Nanobody edits against HypA

The target is hydrogenase maturation factor HypA from Chrysiogenaceae.

Target sequence: MHEFSLIQNLLQQCEYHAEQAGSHKVLAIHVSIGMMAGVEPELFKRAYDTFRQQTVCSDAELEIHWQPLELFCLQCASLTSLHEPRYSCQQCGSTSVRVEKGEDILLMRLEME

Starting nanobody, numbered sequentially along the chain: EVQLAESGGGLVEPGGSLRLSCAASGRTFDIFLMGWGRQAPGKQRELVATIFIDGKTYYVDSVKGRFTISRDNAKNTVYLQMNSLKPEDTAVYYCNAGLLGAISPSGLSWGQGTQVTVSS

Predicted complex (target, then binder):
Amino acid sequence: MHEFSLIQNLLQQCEYHAEQAGSHKVLAIHVSIGMMAGVEPELFKRAYDTFRQQTVCSDAELEIHWQPLELFCLQCASLTSLHEPRYSCQQCGSTSVRVEKGEDILLMRLEME
Amino acid sequence: EVQLAESGGGLVEPGGSLRLSCAASGRTFDIFLMGWGRQAPGKQRELVATIFIDGKTYYVDSVKGRFTISRDNAKNTVYLQMNSLKPEDTAVYYCNAGLLGAISPSGLSWGQGTQVTVSS
């Protein structure tokens, strides 16, 4: 159910961009899925395939870009990229970190006719 | 940045009505959607209603036909008209705003919340 709400948002943004560009057909959609976004890419793709029919995206290829967790350490200023849910600096061990990437799903780019 | 200010919560009897308001200020030009979420005690926050910049709306099934979201574009304000309230609607209601490009709920800006209590 959560994937369906996310797909509805995605499709509404695609429609908005197409309308603003005067286009009636989207060719490709580039989406970043953060590893900590709580969404499985295969389920997201399946939901997209279900709901894209009869939209400007009906023939659009969905390209999913997996985004690992990226942390900026507030103690030592190191940037850490992780493929596991560890919210600590890998250089100094501090848990005083800011999440830079990996928690969101973002519309990165659209290709349109 | 977008700042969100909610109002309109309170205590109401079952079957009653409330109207929540949320005003957006700050970086409002990029707002693609506004909406409401709620969090009942011991539960995860759930999205309740969303209104997109073009006026299209979305509701979670549990509130369809009872809640109406609307928007005053001139004031950057969103409203949630809540009718036929049930005890199950008791929650802290949070206004949200999503910028163009952000798809997941973690990319939403959220207000501080307003308590709605439905009890006799």
């Amino acid at each position: 159910m959560h994937e369906f709400s996310l797909i509805q948002n995605l499709l509404q943004q695609c429609e908005y961009h197409a309308e603003q560009a005067g286009s009636h057909k989207v060719l490709a959609i580039h989406v970043s899925i953060g590893m900590m976004a709580g969404v499985e890419p295969e389920l997201f793709k399946r939901a997209y395939d279900t709901f894209r029919q009869q939209t400007v995206c009906s023939d659009a290829e969905l390209e999913i870009h997996w985004q690992p967790l990226e942390l900026f350490c507030l103690q030592c200023a190191s940037l850490t990229s992780l493929h596991e849910p560890r919210y600590s600096c890998q250089q100094c061990g501090s848990t005083s970190v800011r999440v830079e990437k990996g928690e969101d799903i973002l519309l990165m780019r659209l290709e349109m006719e | 940045e977008v700042q969100l200010a909610e109002s309109g919560g309170g205590l109401v009897e079952p079957g009653g009505s409330l109207r929540l308001s949320c005003a957006a200020s700050g970086r409002t030009f990029d707002i693609f959607l506004m909406g409401w979420g709620r969090q009942a005690p011991g539960k995860q926050r759930e999205l309740v209603a969303t209104i997109f910049i073009d006026g299209k709306t979305y509701y979670v099934d549990s509130v369809k036909g009872r809640f109406t979201i609307s928007r005053d574009n001139a004031k950057n304000t969103v409203y949630l008209q809540m009718n036929s309230l049930k005890p199950e609607d008791t929650a802290v209601y949070y206004c949200n705003a999503g910028l163009l490009g952000a798809i997941s709920p973690s990319g939403l800006s959220w207000g501080q919340g307003t308590q709605v209590t439905v009890s006799s």

Nothing here is measured in a lab: every structure is predicted, and every effect is judged from the computed interface.

1. The candidate pairs F32→L in CDR1 with I103→L in CDR3. F32 rests against target helix residues Q12, Q13 and Y16, while I103 sits between the target's helix (L6, N9, L10) and strand (I105, L106, L107). Predicted affinity falls, and the starting design remains the running best. No reliable pose emerges, so the new contacts cannot be read, and the loss cannot be assigned to either edit.

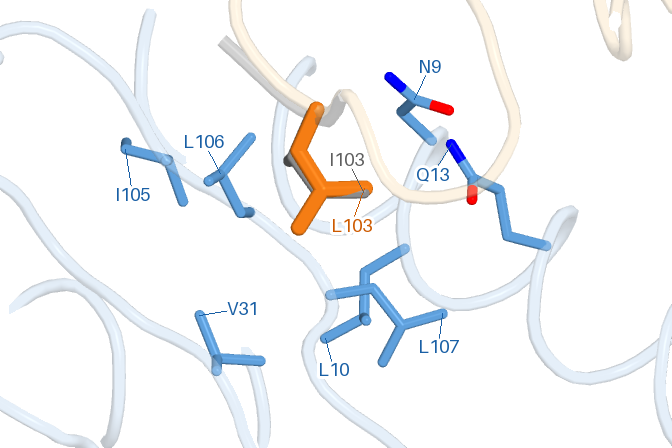
I103→L among target N9, L10 and I105 to L107, with the old side chain gray, the new one orange and target residues blue. Only one of the repeated predictions is pictured each time, with dashes for its possible hydrogen bonds; the text follows the consensus of the predictions, so the two can differ.

2. Y58→F removes the hydroxyl from a CDR2 ring that lies against target Q8. Predicted binding is about the same, and the edit is set aside. F58 still meets Q8, though binder S104 stops packing against target D104. The ring appears sufficient for the Q8 contact in this design.

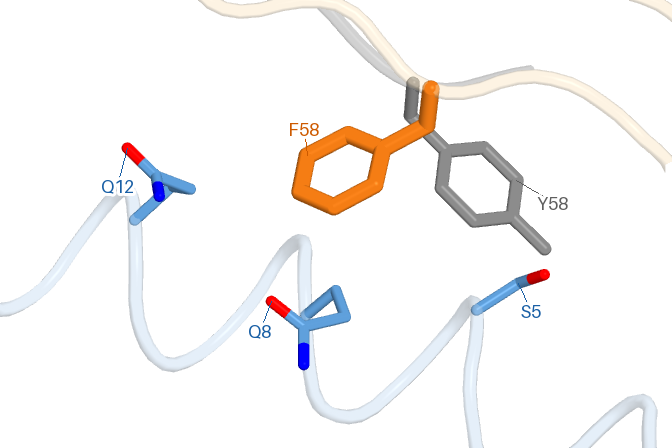
Y58→F beside target S5, Q8 and Q12.

3. G101→W adds a large side chain to a CDR3 residue whose backbone hydrogen-bonds to target Q13 and to the backbone of target L107. Predicted affinity holds level, so G101 stays. The tryptophan keeps both bonds and reaches target H17, L107 and M108, while binder L99 gains a backbone bond to Q13. There seems to be room for bulk here, but the added contacts bring no clear benefit.

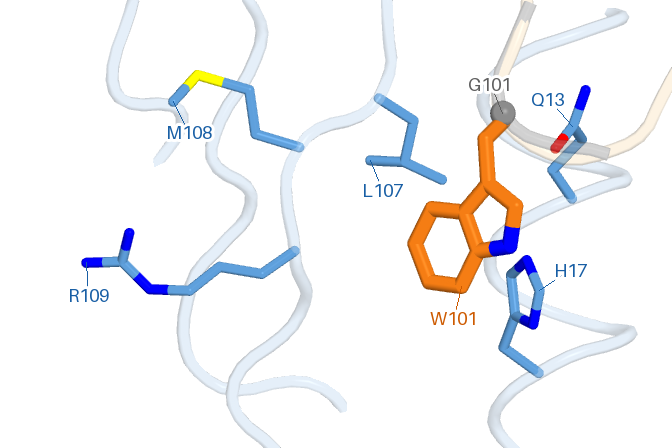
G101→W with target Q13, H17, L107 and M108.

4. D54→N replaces a CDR2 carboxylate that only grazes target Q12 with a neutral amide. The edit is predicted to boost binding and joins the running best. N54 hydrogen-bonds to Q12, while binder S104 loses its packing against target D104. An amide can donate as well as accept a hydrogen bond, which may make it the better partner for glutamine.

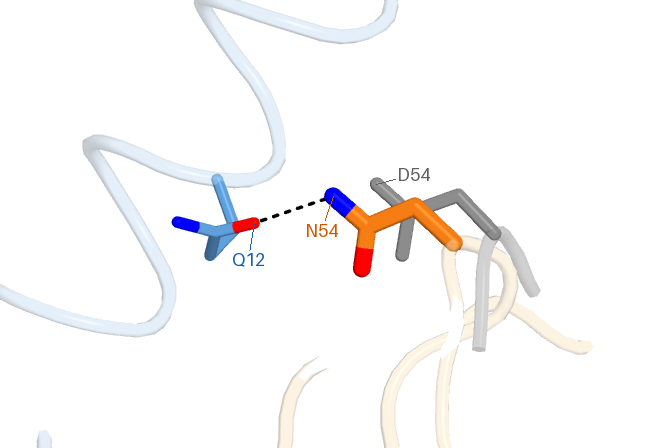
D54→N next to target Q12.

5. I53→P in CDR2 comes with A102→T in CDR3. I53 leans on target Y16, and the backbone of A102 hydrogen-bonds to target N9 and Q13. This candidate is a better predicted binder, and both edits carry forward. P53 stays on Y16, and T102 keeps only the Q13 bond. Packing along the helix shifts: binder F52 gains Q13 and Y16 and binder N54 gains Y16, while binder F32 leaves target Q12, Q13 and Y16. Proline may stiffen CDR2, and threonine may favor an extended CDR3, but their contributions cannot be separated.

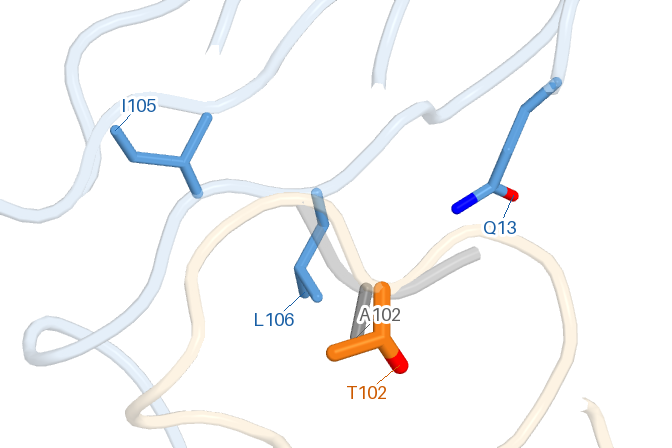
A102→T near target Q13, I105 and L106.

6. The next edit is N54→Y. In the running best, N54 now lies against target Y16 and hydrogen-bonds to target Q20. The tyrosine is predicted to diminish binding and is dropped. It only brushes Y16 and Q20, with no hydrogen bond. A compact amide probably reaches polar partners on this helix more easily than a long, rigid ring does.

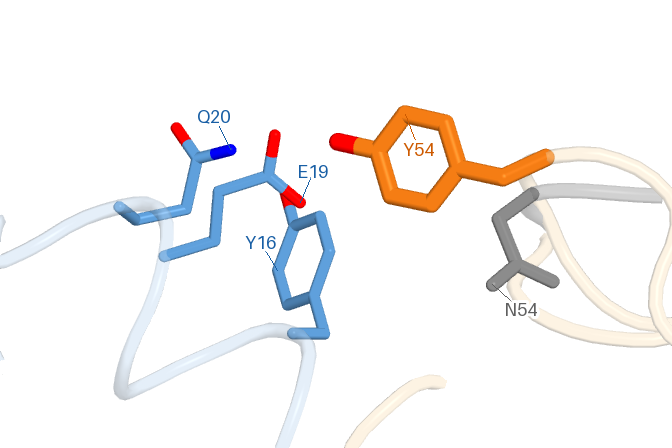
N54→Y with target Y16, E19 and Q20, the old binder overlaid on the new pose.

7. F29→S puts a small polar residue in place of a CDR1 ring that has no consistent contact with the target. Predicted affinity rises, making this the running best. S29 makes no steady contact either, but binder F32 returns to target Q12, Q13 and Y16. Meanwhile binder F52 gives up Q13 and Y16, and binder N54 gives up Y16. The effect is probably indirect, perhaps through the way CDR1 presents F32.

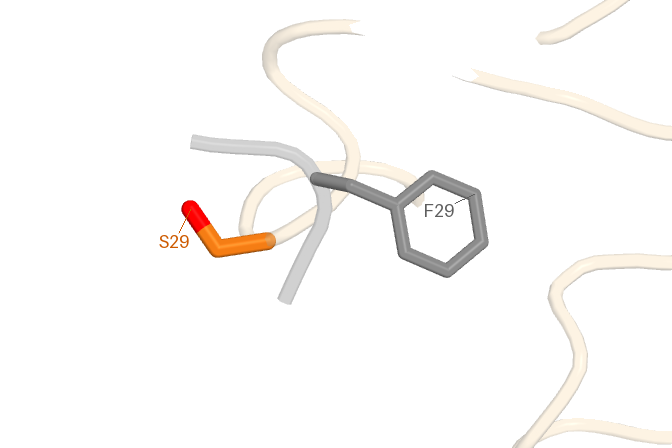
F29→S, with no target residue near enough to draw.

8. This candidate has L100→P and T102→R, both in CDR3. L100 covers target Q13, Y16 and H17, while T102 now touches target L106 and bonds through its backbone to target N9 and Q13. Predicted affinity falls sharply, and neither edit is kept. P100 retains only a glancing contact with Q13. R102 keeps the backbone bonds and forms a salt bridge with target D104. Lost helix packing and proline's backbone constraint may outweigh the new charge pair, although either edit could be responsible.

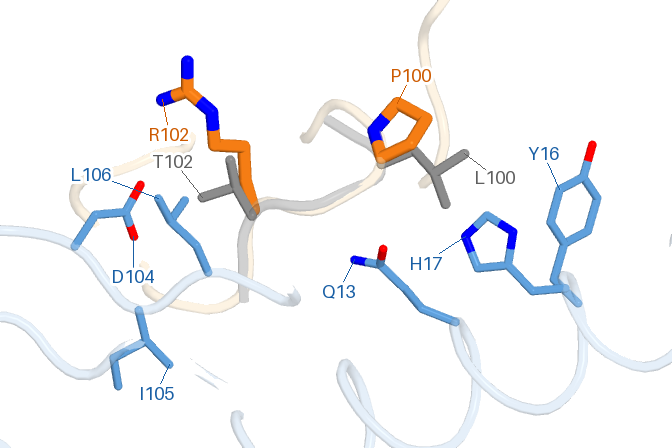
L100→P and T102→R with target Q13, Y16, H17, D104 and L106.

9. S104→E alters a CDR3 serine that sits against target D104 and I105, bonding to the I105 backbone through both its own backbone and its hydroxyl. The result is a poorer predicted binder, so S104 stays. E104 keeps the backbone pairing and touches target L6 and I105, but the side-chain bond is gone, as is the bond from binder S106 to target E103. These losses likely matter, and a negative charge near the target's acidic E103 and D104 may add to the cost.

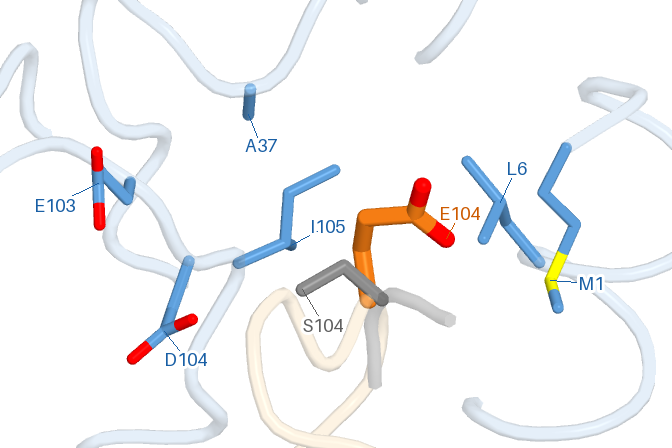
S104→E among target L6, E103, D104 and I105.

10. F32→H and L100→N make two helix-facing positions more polar. F32 contacts target Q12, Q13 and Y16, and L100 contacts target Q13, Y16 and H17. Together the edits are predicted to diminish binding greatly, and both are discarded. H32 keeps Q13 and Y16 but loses Q12, while N100 trades its packing for a hydrogen bond to H17. A salt bridge also appears between binder K56 and target E15. The patch around Y16 seems to prefer nonpolar cover to these polar links, though the effect of each edit alone is unknown.

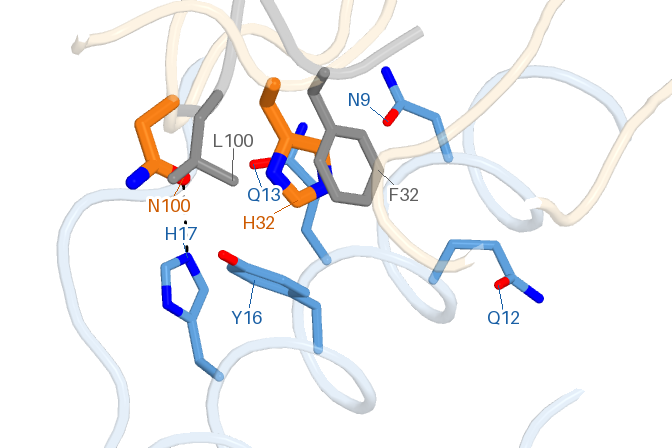
F32→H and L100→N facing target Q12, Q13, Y16 and H17.

11. L108→F enlarges a residue late in CDR3 that makes no lasting target contact. The candidate is a better predicted binder and becomes the running best. F108 only skims target N9. Elsewhere, binder I103 gains target L106 and binder G107 makes a backbone hydrogen bond to target D104, while binder T102, S104 and P105 each lose some packing. The ring may help by reseating the loop along the target strand.

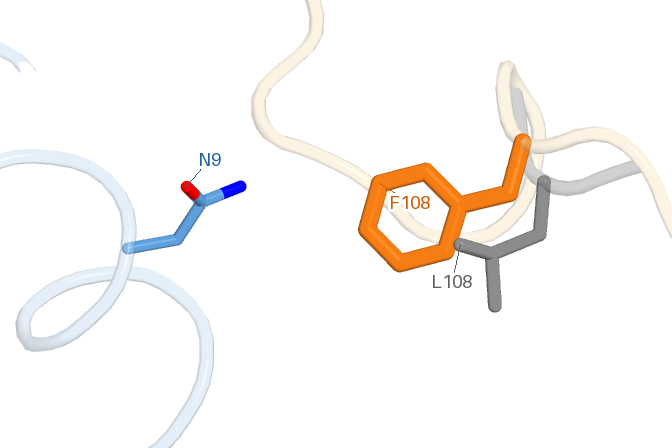
L108→F near target N9.

12. L100→I moves the branch point of the side chain covering target Q13, Y16 and H17. Predicted binding shows no clear change, and the running best keeps leucine. I100 packs against Y16 alone, which suggests that an aliphatic contact with this ring supplies much of what the position offers.

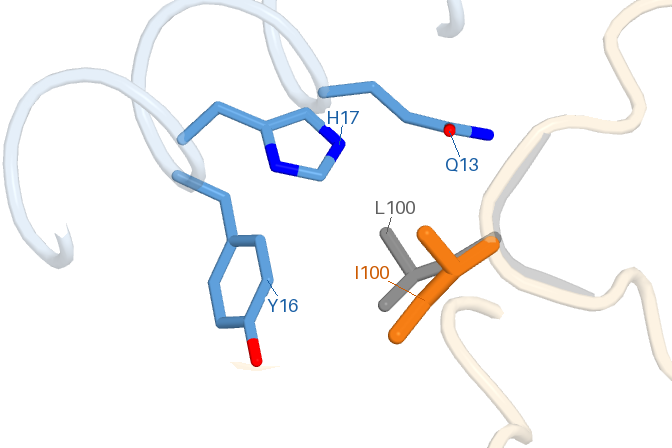
L100→I against target Q13, Y16 and H17.

13. F52→D swaps a CDR2 ring lying across target N9 and Q12 for a short acid. This is a much poorer predicted binder, so F52 remains. D52 finds no steady partner on the target, and other helix contacts go too: binder L33 loses N9, binder N54 its bond to Q12, and binder Y58 its contact with target F4. Binder P53 and N54 settle against target Y16, and N54 bonds to target E19. The phenylalanine likely both covers the helix and keeps its neighbors in position.

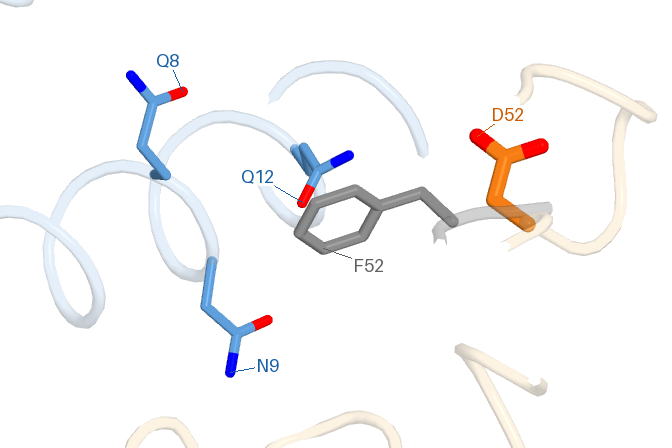
F52→D beside target Q8, N9 and Q12.

14. I103→L now comes alone. I103 fills the space lined by target L6, N9, L10 and I105 to L107, with backbone bonds to N9 and I105. Predicted affinity is essentially unchanged, and isoleucine stays. Leucine keeps both bonds and most of the packing, exchanging L6 for target V31, so the pocket appears to accept either shape. This points toward F32→L as the liability in candidate 1, although the surrounding design has changed since then.

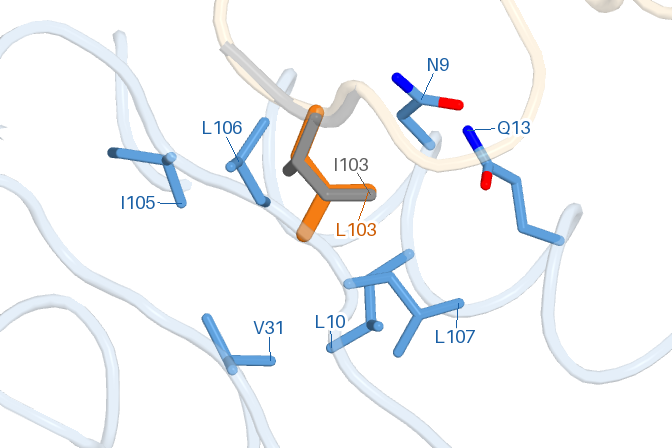
I103→L with target N9, L10, V31 and I105 to L107.

15. S104→I and P105→A edit adjacent CDR3 residues. S104 bonds to the backbone of target I105, and P105 is by now only in light contact with target L6. Predicted affinity falls steeply, leaving the running best as it is. I104 keeps the backbone pairing and packs against L6 and I105 but has no hydroxyl to bond with, and A105 just grazes target D104. Binder I103 loses its bond to target N9 and its packing against target L106 and L107. The missing hydroxyl echoes candidate 9, but removing proline may also loosen the loop.

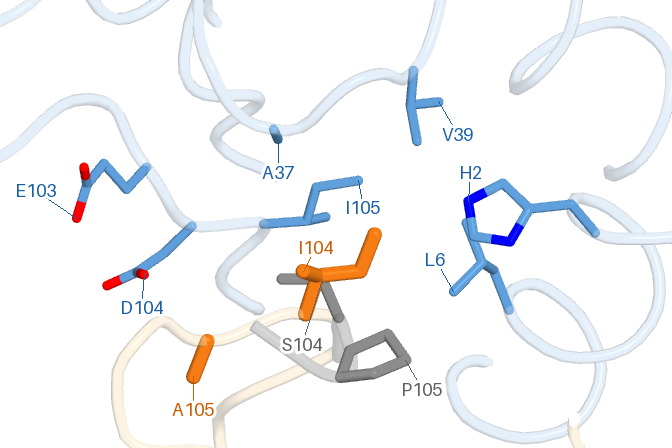
S104→I and P105→A near target L6, E103, D104 and I105.

16. L100→Y puts an aromatic ring where leucine meets target Q13, Y16 and H17. The edit is predicted to diminish binding severely and is not kept. Y100 contacts only H17, and binder L33 comes off target N9. Like proline and asparagine, and unlike isoleucine, tyrosine loses Y16, which supports the inference that this is the contact that matters most at position 100.

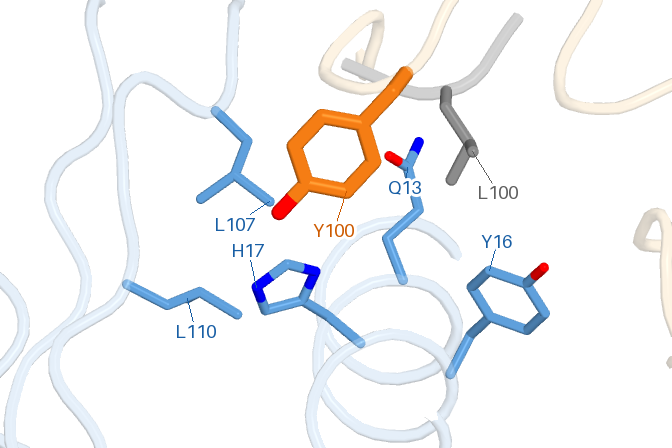
L100→Y with target Q13, Y16, H17 and L107.

The overall best is candidate 11, carrying F29→S, I53→P, D54→N, A102→T and L108→F. It is a far better predicted binder than the starting design, and its interface is modelled with confidence.

Final sequence: EVQLAESGGGLVEPGGSLRLSCAASGRTSDIFLMGWGRQAPGKQRELVATIFPNGKTYYVDSVKGRFTISRDNAKNTVYLQMNSLKPEDTAVYYCNAGLLGTISPSGFSWGQGTQVTVSS

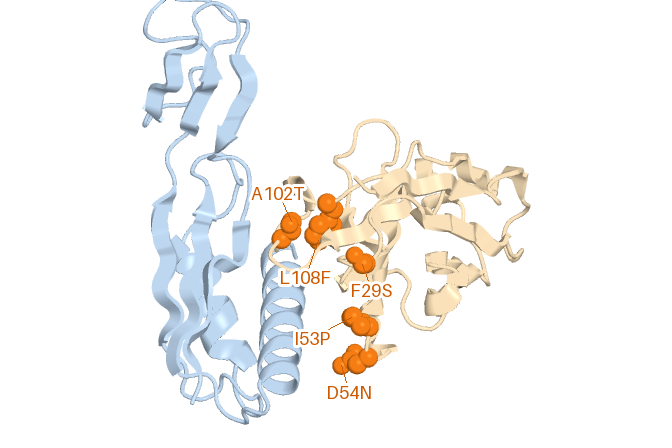
The whole final complex, with the target pale blue, the binder pale orange and the side chains that differ from the start as orange spheres.

Against this target, the predictions favor a CDR3 that runs along the target's strand. Binder G101 and I103 pair backbone to backbone with target L107 and I105, respectively, and binder S106 and G107 continue the hydrogen bonding onto the target's E103–D104 loop. Position 103 suits a branched aliphatic residue, isoleucine or leucine, tucked between helix and strand. Position 104 does best with serine, whose backbone and hydroxyl both bond to I105.

Along the target helix, the predictions favor nonpolar cover: phenylalanine at binder positions 32 and 52, and leucine or isoleucine at 100 against target Y16. Tyrosine and phenylalanine both serve at 58, and a small amide does best at 54. Binder S29 and F108 appear to help indirectly, while P53 and T102 are supported only as a pair.

The predictions disfavor an acid at binder position 52 or 104 and tyrosine at 54 or 100, along with paired edits that strip packing from the helix or replace S104 and P105 together. New salt bridges do not rescue the candidates that lose helix packing, and extra bulk at 101 brings no predicted gain.